# Reading a nanobody interface on SprT-like domain-containing protein

The surface to cover on SprT-like domain-containing protein is mixed. A helix offers small and nonpolar side chains, the loop before it carries a positive charge, and the loop at the start of the chain adds polar residues and a proline. The binder is a nanobody, which reaches its target mainly through three variable loops. Structures and outcomes alike are computed, resting on a model's view of the interface rather than on any measurement, so whether any of these designs really binds is unknown.

Target, SprT-like domain-containing protein: MNSPVETPYGAKVAFIRSRTAWATLFGEKPAEGVYGLCDWSGDTVCVGVFRGGLQTLCHECVHAALFILDGAGVDVTESNGEPLAYLTDFLFGKGRHALWATRACRPA

Starting nanobody: EVQLVESGGGLVQTGDSLRLSCAASGSTVNPILSAWFRQAPGKQRELVARVFINGNPDYADFAKVRFTISRDTAKQTVYLQMSSLRPEDTAVYYCAVIADADLYWGQGTQVTVSS

Structure prediction before any mutation:
Amino acid sequence: MNSPVETPYGAKVAFIRSRTAWATLFGEKPAEGVYGLCDWSGDTVCVGVFRGGLQTLCHECVHAALFILDGAGVDVTESNGEPLAYLTDFLFGKGRHALWATRACRPA
Amino acid sequence: EVQLVESGGGLVQTGDSLRLSCAASGSTVNPILSAWFRQAPGKQRELVARVFINGNPDYADFAKVRFTISRDTAKQTVYLQMSSLRPEDTAVYYCAVIADADLYWGQGTQVTVSS
């Protein structure tokens, strides 16, 4: 349940909720006012959502999907954008679960 | 909830070695990062060593030569092997992991190095 998410492209995705966890992993504290971040750590794309809830998660999942598809050599404009659309949808569902389903829901 | 329990601390002499252990319990974890921090009295907490999920370690400058971090994934345990201990290594040592989207801390284990 708490392992990085596998993708069909070989890359993994992990979701991070706190700035302190992000700083510990990347060595750099996110700038104050940054709602979310997306970056590689080894073969894993880390998606940080620190504030802004589902809107931030959606935003960062698009970045994560683009990182993964670029690494796999997939042209995101082919097939009417379906690889990007499906991967983003997949990551959003996983991210929502990872960030909120194992803890009490945050107020809107 | 991830719970971490450190052990292996104690009182030792300058030049001795110690091995700290940090066992994860409460849930199955595959942390994307495991780390040791330390905090001496009156000082800020500082990173000692970390190991990424791929097994690559990274060390603070003071720890590079004398300390080794390692992980046994089957036992859900992370270790800190400390050698050539010095009085300035006296601190509470804390285990930390990134799992379940957040950073989790142990309660700490005291290491005291006498002259």
């Amino acid at each position: 349940m708490n392992s990085p998410v596998e993708t069909p492209y070989g890359a993994k995705v992990a979701f991070i909720r706190s700035r302190t966890a992000w700083a510990t992993l990347f060595g750099e504290k996110p700038a104050e006012g940054v709602y979310g971040l997306c970056d590689w750590s080894g073969d894993t794309v880390c998606v940080g959502v620190f504030r802004g809830g589902l809107q931030t998660l959606c935003h960062e999942c698009v970045h994560a999907a683009l990182f993964i598809l670029d690494g796999a050599g997939v042209d995101v404009t082919e097939s009417n954008g379906e690889p990007l659309a499906y991967l983003t949808d997949f990551l959003f569902g996983k991210g929502r679960h990872a960030l909120w389903a194992t803890r009490a829901c945050r107020p809107a | 909830e991830v719970q971490l329990v450190e052990s292996g601390g104690g009182l030792v002499q300058t030049g001795d070695s110690l091995r700290l252990s940090c066992a994860a319990s409460g849930s199955t974890v595959n942390p994307i990062l495991s780390a040791w921090f330390r905090q001496a009295p009156g000082k800020q907490r500082e990173l000692v060593a970390r190991v990424f999920i791929n097994g690559n370690p990274d060390y603070a400058d003071f720890a590079k030569v004398r300390f080794t971090i390692s992980r046994d994934t089957a036992k859900q345990t992370v270790y800190l092997q400390m050698s050539s201990l010095r009085p300035e290594d006296t601190a509470v040592y804390y285990c930390a992991v990134i799992a379940d989207a957040d950073l989790y801390w142990g309660q700490g284990t005291q290491v005291t190095v006498s002259s």

Residues are numbered sequentially along each chain, not by an antibody scheme. On the target, the helix includes Thr20, Ala21, Thr24 and Leu25, the charged loop holds Arg17 and Ser18, and the first loop holds Asn2, Ser3 and Pro4.

Each mutant is compared with the parent, the best design up to that point. A mutant predicted to bind better becomes the new parent; otherwise all its substitutions are dropped.

## The first loop and the tip of the third

In the binder's first loop, Thr28 only grazes the target's Asn2, while Leu33 lies against Thr24 and Leu25 of the helix. In the third loop, Asp102 forms a salt bridge with the target's Arg17 and a hydrogen bond to Ser18. Is this binder improved by T28P, L33Y and D102N together?

It appears not; predicted binding worsens sharply. The model finds no placement it trusts, so there are no new contacts to read. A likely reason is that Asn102 has no charge with which to pair Arg17.

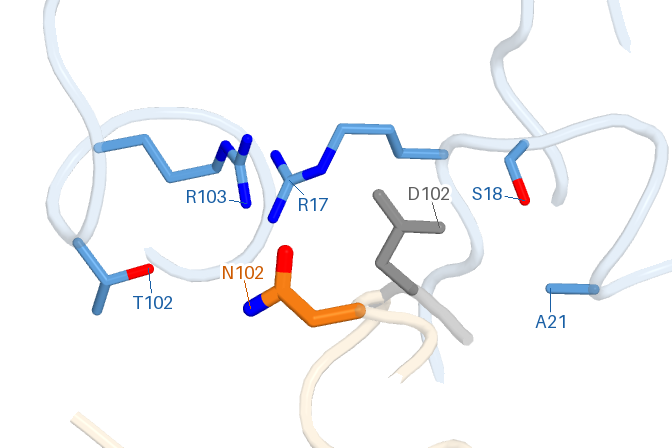
Close-up of D102N laid onto the earlier design's pose, with the old side chain gray, the new one orange and target residues, including Arg17 and Ser18, blue. Throughout, dashed lines are the polar contacts of just the one model drawn; the text follows the consensus of the predictions, so the two can differ.

At the tip of the third loop, Asp100 contacts and hydrogen-bonds the target's Asn2, and its backbone hydrogen-bonds to Arg17. Ala101 touches Ile16 and Arg17 and shares a backbone-to-backbone hydrogen bond with Arg17. Leu103 rests on Ala21. Do D100G, A101N and L103Y help or hurt?

They hurt, and badly, by the model's prediction. The binding position becomes uncertain. Tyr103 is much bulkier than Leu, so crowding near Ala21 is one possible cause.

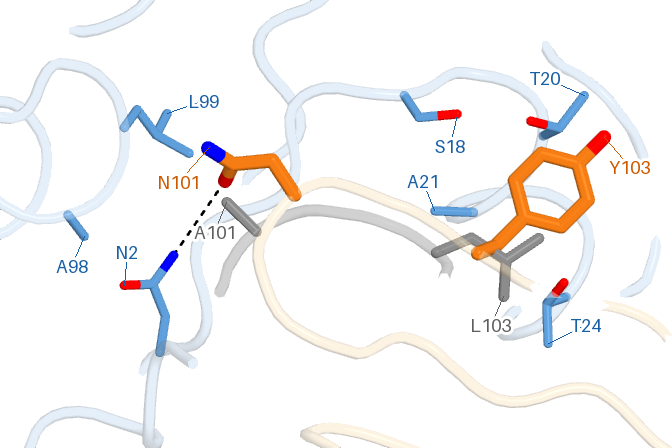
Close-up of A101N and L103Y, with target residues including Asn2, Ala21 and Thr24.

The next mutant combines F52L, D100E and D102Y. Phe52, in the second loop, sits against the target's Leu25; Asp100 and Asp102 hold Asn2, Arg17 and Ser18 as before. Would you expect the three to destabilise the complex?

Yes, the complex is likely strongly destabilised, and no dependable contacts remain to describe. Tyr102 is aromatic but uncharged, so the probable loss is again the charge pairing with Arg17.

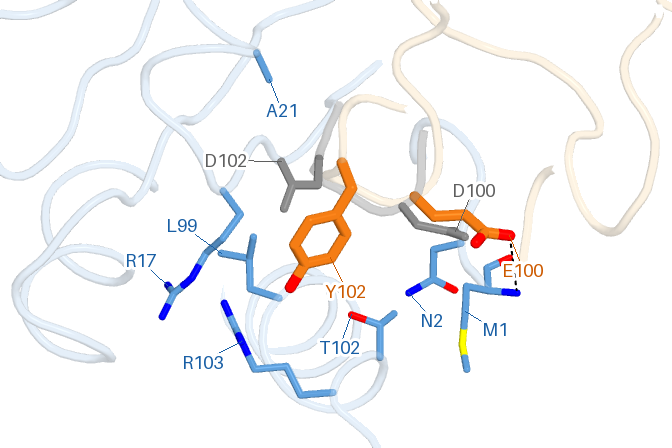
Close-up of D102Y and D100E, with target residues including Asn2, Arg17 and Ala21.

## Arg50 in the second loop, and its neighbours

Arg50 sends its side chain to hydrogen-bond with the target's backbone at Thr24 and Leu25. Asn30, in the first loop, touches Ser3, and Ile98, in the third, lies against Ala21 and Leu25. Is the binder improved by N30Q, R50G and I98L?

It appears not; predicted binding falls steeply, with no settled pose. Gly50 has no side chain to replace Arg50's hydrogen bonds, which probably matters here.

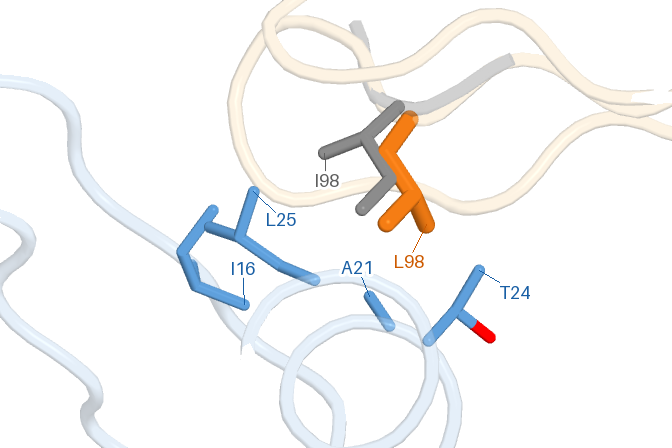
Close-up of I98L laid onto the earlier design's pose, with the target's Ile16, Ala21, Thr24 and Leu25.

Now Arg50 becomes proline, Ile98 becomes arginine, and Ser27, which merely skims Asn2 from the first loop, becomes arginine too. Do S27R, R50P and I98R help or hurt?

They hurt, with a large predicted loss, and the model cannot place the mutant reliably. One plausible reason is that Arg98 puts a charge where Ile98 had met Ala21 and the nonpolar Leu25.

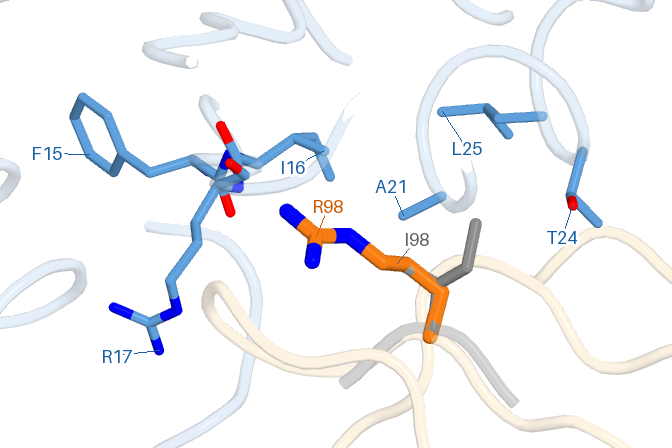
Close-up of I98R laid onto the earlier design's pose, with target residues including Arg17, Ala21 and Leu25.

Consider N30H, R50I and D102M. The residues replaced touch Ser3, hydrogen-bond to the helix backbone, and pair with Arg17, respectively. Would you expect this mutant to destabilise the complex?

Yes, the complex is likely destabilised by a wide margin, and its contacts cannot be resolved. Ile50 and Met102 are both nonpolar, so neither can be expected to restore the polar interactions lost.

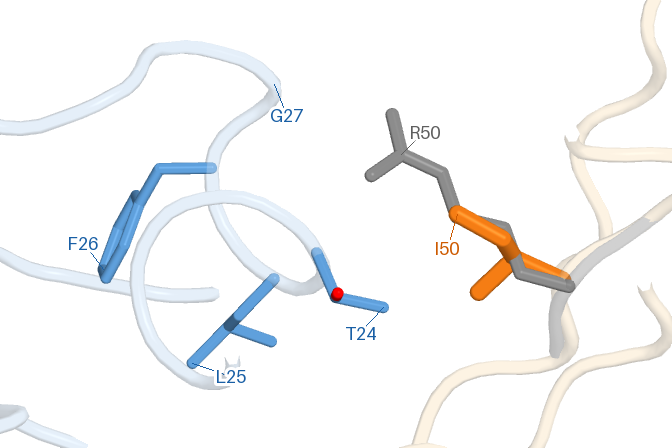
Close-up of R50I laid onto the earlier design's pose, with the target's Thr24, Leu25, Phe26 and Gly27.

Is the binder improved by R50F, D102N and L103Y, which replace the hydrogen-bonding Arg50, the salt-bridging Asp102, and the Leu103 that covers Ala21?

It appears not; predicted binding drops heavily, and the docking position is lost. Phe50 is large but cannot hydrogen-bond through its side chain, a likely contributor alongside the missing charge at 102.

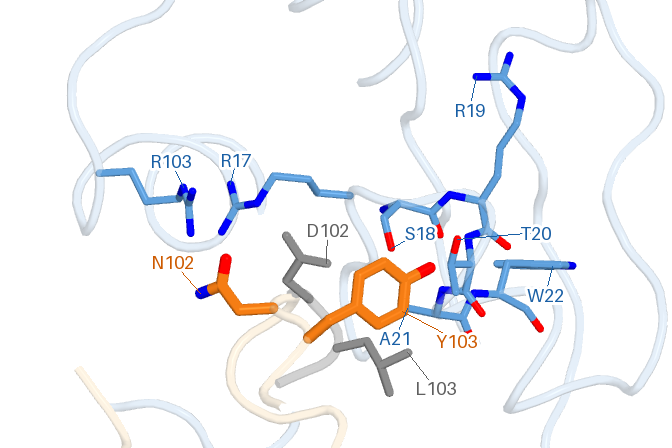
Close-up of L103Y and D102N laid onto the earlier design's pose, with target residues including Arg17, Ser18 and Ala21.

## Where the first and third loops meet the helix

Ser27 and Thr28 make only light contact with the target's Asn2, whereas Ile98 is lodged against Ala21 and Leu25. Do S27T, T28Y and I98W help or hurt?

They hurt, again by a large predicted margin, and no trustworthy interface emerges. Trp98 is far larger than Ile98, so it may not fit the same space.

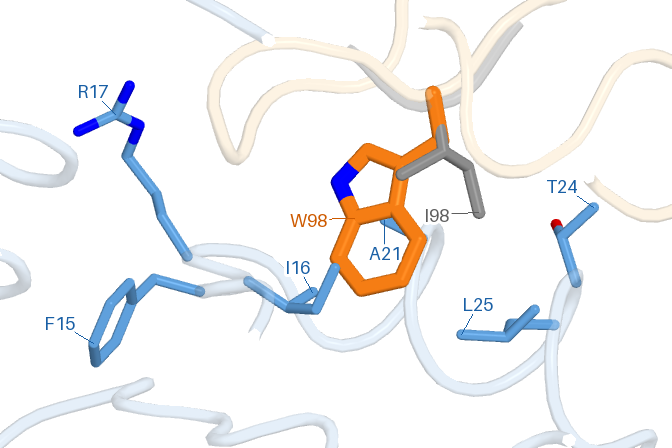
Close-up of I98W laid onto the earlier design's pose, with target residues including Ile16, Ala21 and Leu25.

In the first loop, Val29 brushes Asn2 and Ile32 rests on the target's Pro4 and Ala14. Leu103 covers Ala21 from the third loop. Would you expect V29I, I32L and L103E to destabilise the complex?

Yes, the complex is likely much less stable, with its arrangement left undefined. The first two substitutions keep nonpolar side chains; Glu103 instead brings a charge towards Ala21, which makes it the likelier culprit, though no mutant tests it alone.

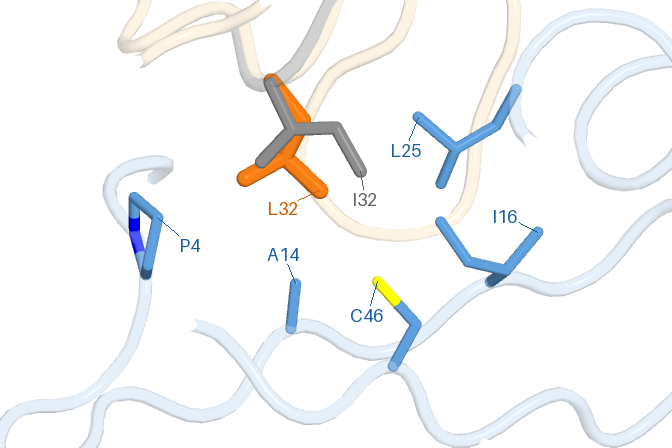
Close-up of I32L laid onto the earlier design's pose, with target residues including Pro4, Ala14 and Leu25.

Is the binder improved by L33M, R50P and D100R? Leu33 meets Thr24 and Leu25, Arg50 hydrogen-bonds to the backbone of those same residues, and Asp100 engages Asn2 and Arg17.

It appears not; predicted binding is far weaker, and the model offers no firm pose. Pro50 cannot supply the side-chain hydrogen bonds of Arg50, a probable part of the loss.

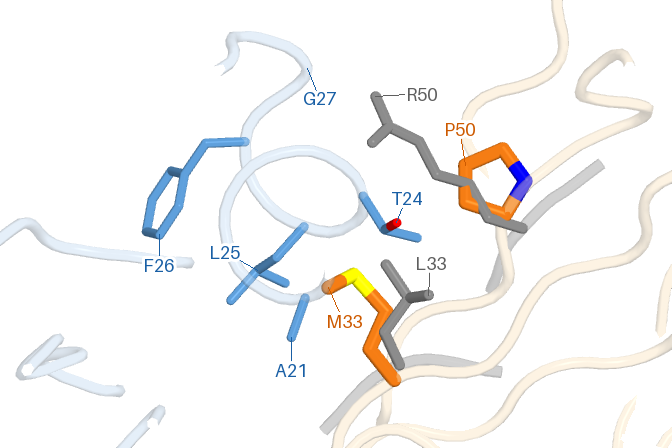
Close-up of L33M and R50P laid onto the earlier design's pose, with target residues including Ala21, Thr24 and Leu25.

The next mutant makes modest changes at familiar places: T28I beside Asn2, L33I against Thr24 and Leu25, and D100E, which keeps the negative charge near Asn2 and Arg17. Do they help or hurt?

They hurt, and the predicted drop is large. No reliable contacts survive, and the parent's contacts do not explain why such similar side chains should cost so much.

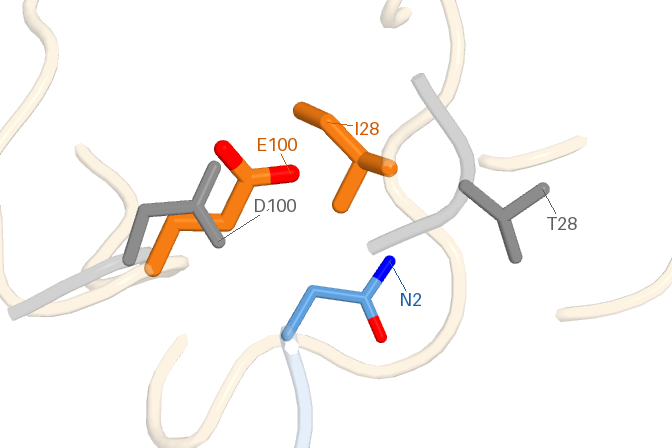
Close-up of D100E and T28I, with the target's Asn2.

## The rim and core of the third loop

Asn30 touches Ser3, Asp100 holds Asn2 and Arg17, and Tyr104, at the end of the third loop, has no steady contact with the target. Would you expect N30Q, D100N and Y104K to destabilise the complex?

Yes, the complex is likely destabilised, though here the interface can still be read. Gln30 loses Ser3 and only skirts Asn2. Asn100 stays against Asn2 without the parent's hydrogen bonds, and Lys104 gains nothing steady. Fewer polar contacts may explain the decline, but the three substitutions cannot be separated.

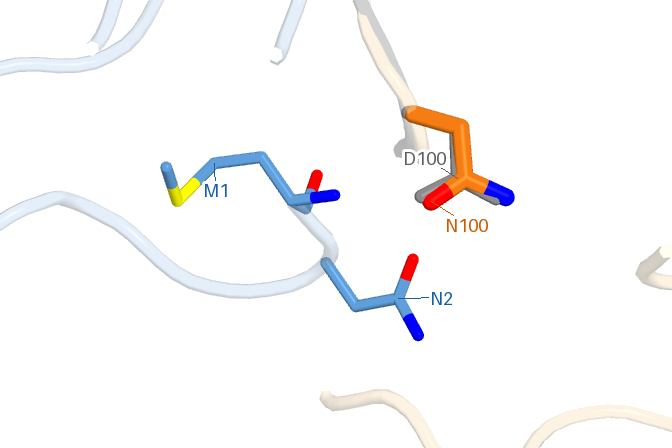
Close-up of D100N, with the target's Met1 and Asn2.

Is the binder improved by L33G, I98N and L103R? All three parent residues are nonpolar and face the helix: Leu33 at Thr24 and Leu25, Ile98 at Ala21 and Leu25, Leu103 at Ala21.

It appears not; predicted binding collapses, leaving no interpretable pose. Gly removes a side chain while Asn and Arg bring polarity or charge, so lost nonpolar contact is the likely reason.

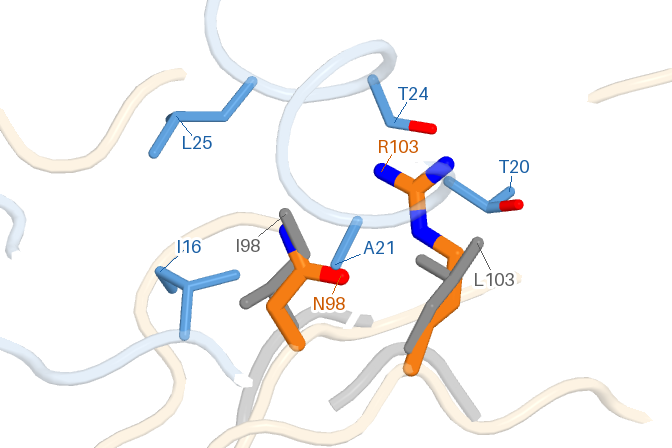
Close-up of I98N and L103R laid onto the earlier design's pose, with target residues including Thr20, Ala21 and Leu25.

Do S27A, I98V and D102S help or hurt? Ser27 skims Asn2, Ile98 covers Ala21 and Leu25, and Asp102 bridges to Arg17.

They hurt, with a severe predicted penalty and no clear binding position. Val98 is still nonpolar, so the uncharged Ser102 facing Arg17 is the more obvious suspect, though not an isolated one.

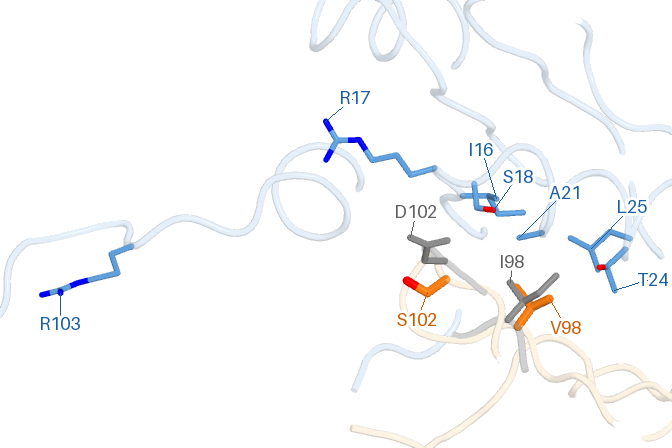
Close-up of I98V and D102S, with target residues including Arg17, Ser18, Ala21 and Leu25.

The same D102S returns with L33F and I98L, two nonpolar replacements for residues that meet the helix at Ala21, Thr24 and Leu25. Would you expect the complex to be destabilised?

Yes, the complex is likely destabilised to a large degree, and the new contacts stay unresolved. The missing charge at 102 is again a sufficient suspicion, if not a proof.

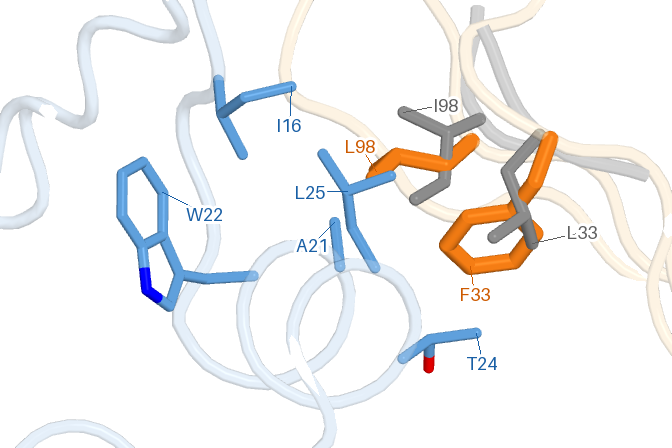
Close-up of I98L and L33F laid onto the earlier design's pose, with target residues including Ala21, Thr24 and Leu25.

Is the binder improved by L33E, D102T and L103F? These replace the Leu33 beside Thr24 and Leu25, the Asp102 paired with Arg17, and the Leu103 over Ala21.

It appears not; the predicted loss is large and the pose unreliable. Charge is arguably misplaced twice: Glu33 brings it to the nonpolar Leu25, while Thr102 takes it away from Arg17.

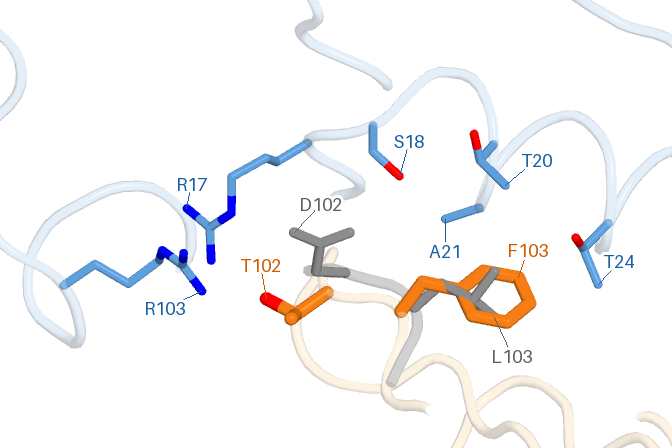
Close-up of L103F and D102T laid onto the earlier design's pose, with target residues including Arg17, Ser18 and Ala21.

## The tip of the third loop

This mutant combines D100G, A101P and L103M. In the parent, Asp100 hydrogen-bonds to Asn2 and, through its backbone, to Arg17; Ala101 touches Ile16 and Arg17 and shares a backbone hydrogen bond with Arg17; Leu103 covers Ala21. Do the substitutions help or hurt?

They help, according to the prediction, and all three are carried into the new parent. Gly100 gives up the hydrogen bonds and lightly touches Met1, Asn2, Phe15 and Ile16. Pro101 keeps its backbone hydrogen bond and contact with Arg17. Met103 now reaches Thr20, Ala21 and Thr24, and Ile32 gains Leu25, while Asp102 loses its hydrogen bond to Ser18. Met's longer nonpolar side chain probably favors the wider contact, but the gain belongs to the trio.

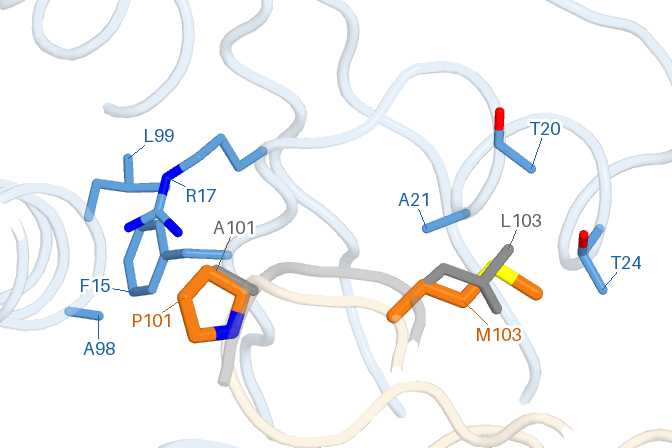
Close-up of A101P and L103M, with target residues including Arg17, Thr20, Ala21 and Thr24.

## The outer edge of the first and second loops

With that parent in place, Thr28 grazes Asn2, Ile53 in the second loop sits on Pro4, and the neighbouring Asn54 has no steady contact. Would you expect T28N, I53L and N54D to destabilise the complex?

No, the complex is likely stabilised, and these three substitutions join the earlier ones. Asn28 hydrogen-bonds to Ser3 through its backbone. Leu53 makes light contact with Pro4, Lys12, Asp43 and Thr44, and Asp54 comes close to Gly42. Val29 loses its contact with Asn2. The broader edge contact may explain the gain, though no substitution is tested alone.

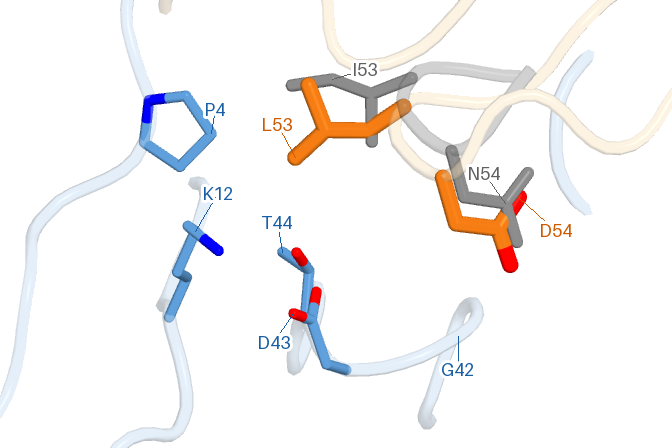
Close-up of I53L and N54D, with the target's Pro4, Lys12, Gly42, Asp43 and Thr44.

## What this target wants from a binder

The last mutant is the best design overall. It carries T28N, I53L, N54D, D100G, A101P and L103M, and is predicted to bind better than the starting nanobody, with moderate confidence in its interface.

Final nanobody: EVQLVESGGGLVQTGDSLRLSCAASGSNVNPILSAWFRQAPGKQRELVARVFLDGNPDYADFAKVRFTISRDTAKQTVYLQMSSLRPEDTAVYYCAVIAGPDMYWGQGTQVTVSS

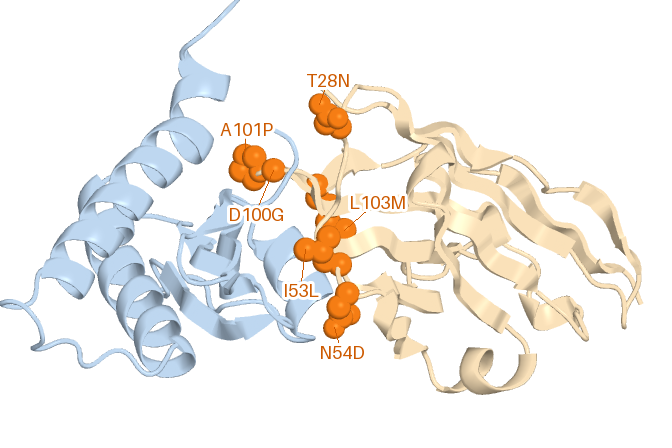
The whole final complex, target pale blue and binder pale orange, with the side chains that differ from the start shown as orange spheres.

The predictions favor a nonpolar center over the target's helix. Leu33, Phe52 and Ile98 meet Leu25 there, with Ile32 alongside, and all four survive unchanged. Even similar nonpolar replacements appear only in losing mutants, always with other substitutions, so the safest reading is to keep them and to avoid charge at 33 and 98. Position 103 also wants a nonpolar side chain, but a slim one: Met belongs to a favorable trio, while Tyr, Phe, Glu and Arg all appear in mutants predicted to be much worse.

Two polar anchors frame that center. Arg50 reaches the helix backbone, and Gly, Pro, Ile and Phe all coincide with large predicted losses. Asp102 pairs with the target's Arg17, and every replacement tried there is uncharged and fares badly. Neither position is tested alone, but the pattern is consistent: keep a hydrogen-bonding, positively charged side chain at 50 and a negative charge at 102.

The periphery leaves more room. Gly100 appears in both a poor mutant and a favorable one, so its effect depends on its partners, and Asp100's hydrogen bonds are not indispensable. Pro101 is compatible with the backbone link to Arg17. At the edge, Asn28, Leu53 and Asp54 are favored as a group, while Pro, Tyr and Ile at 28 occur only in losing combinations. The predictions favor holding the center and its two anchors steady, and exploring the rim.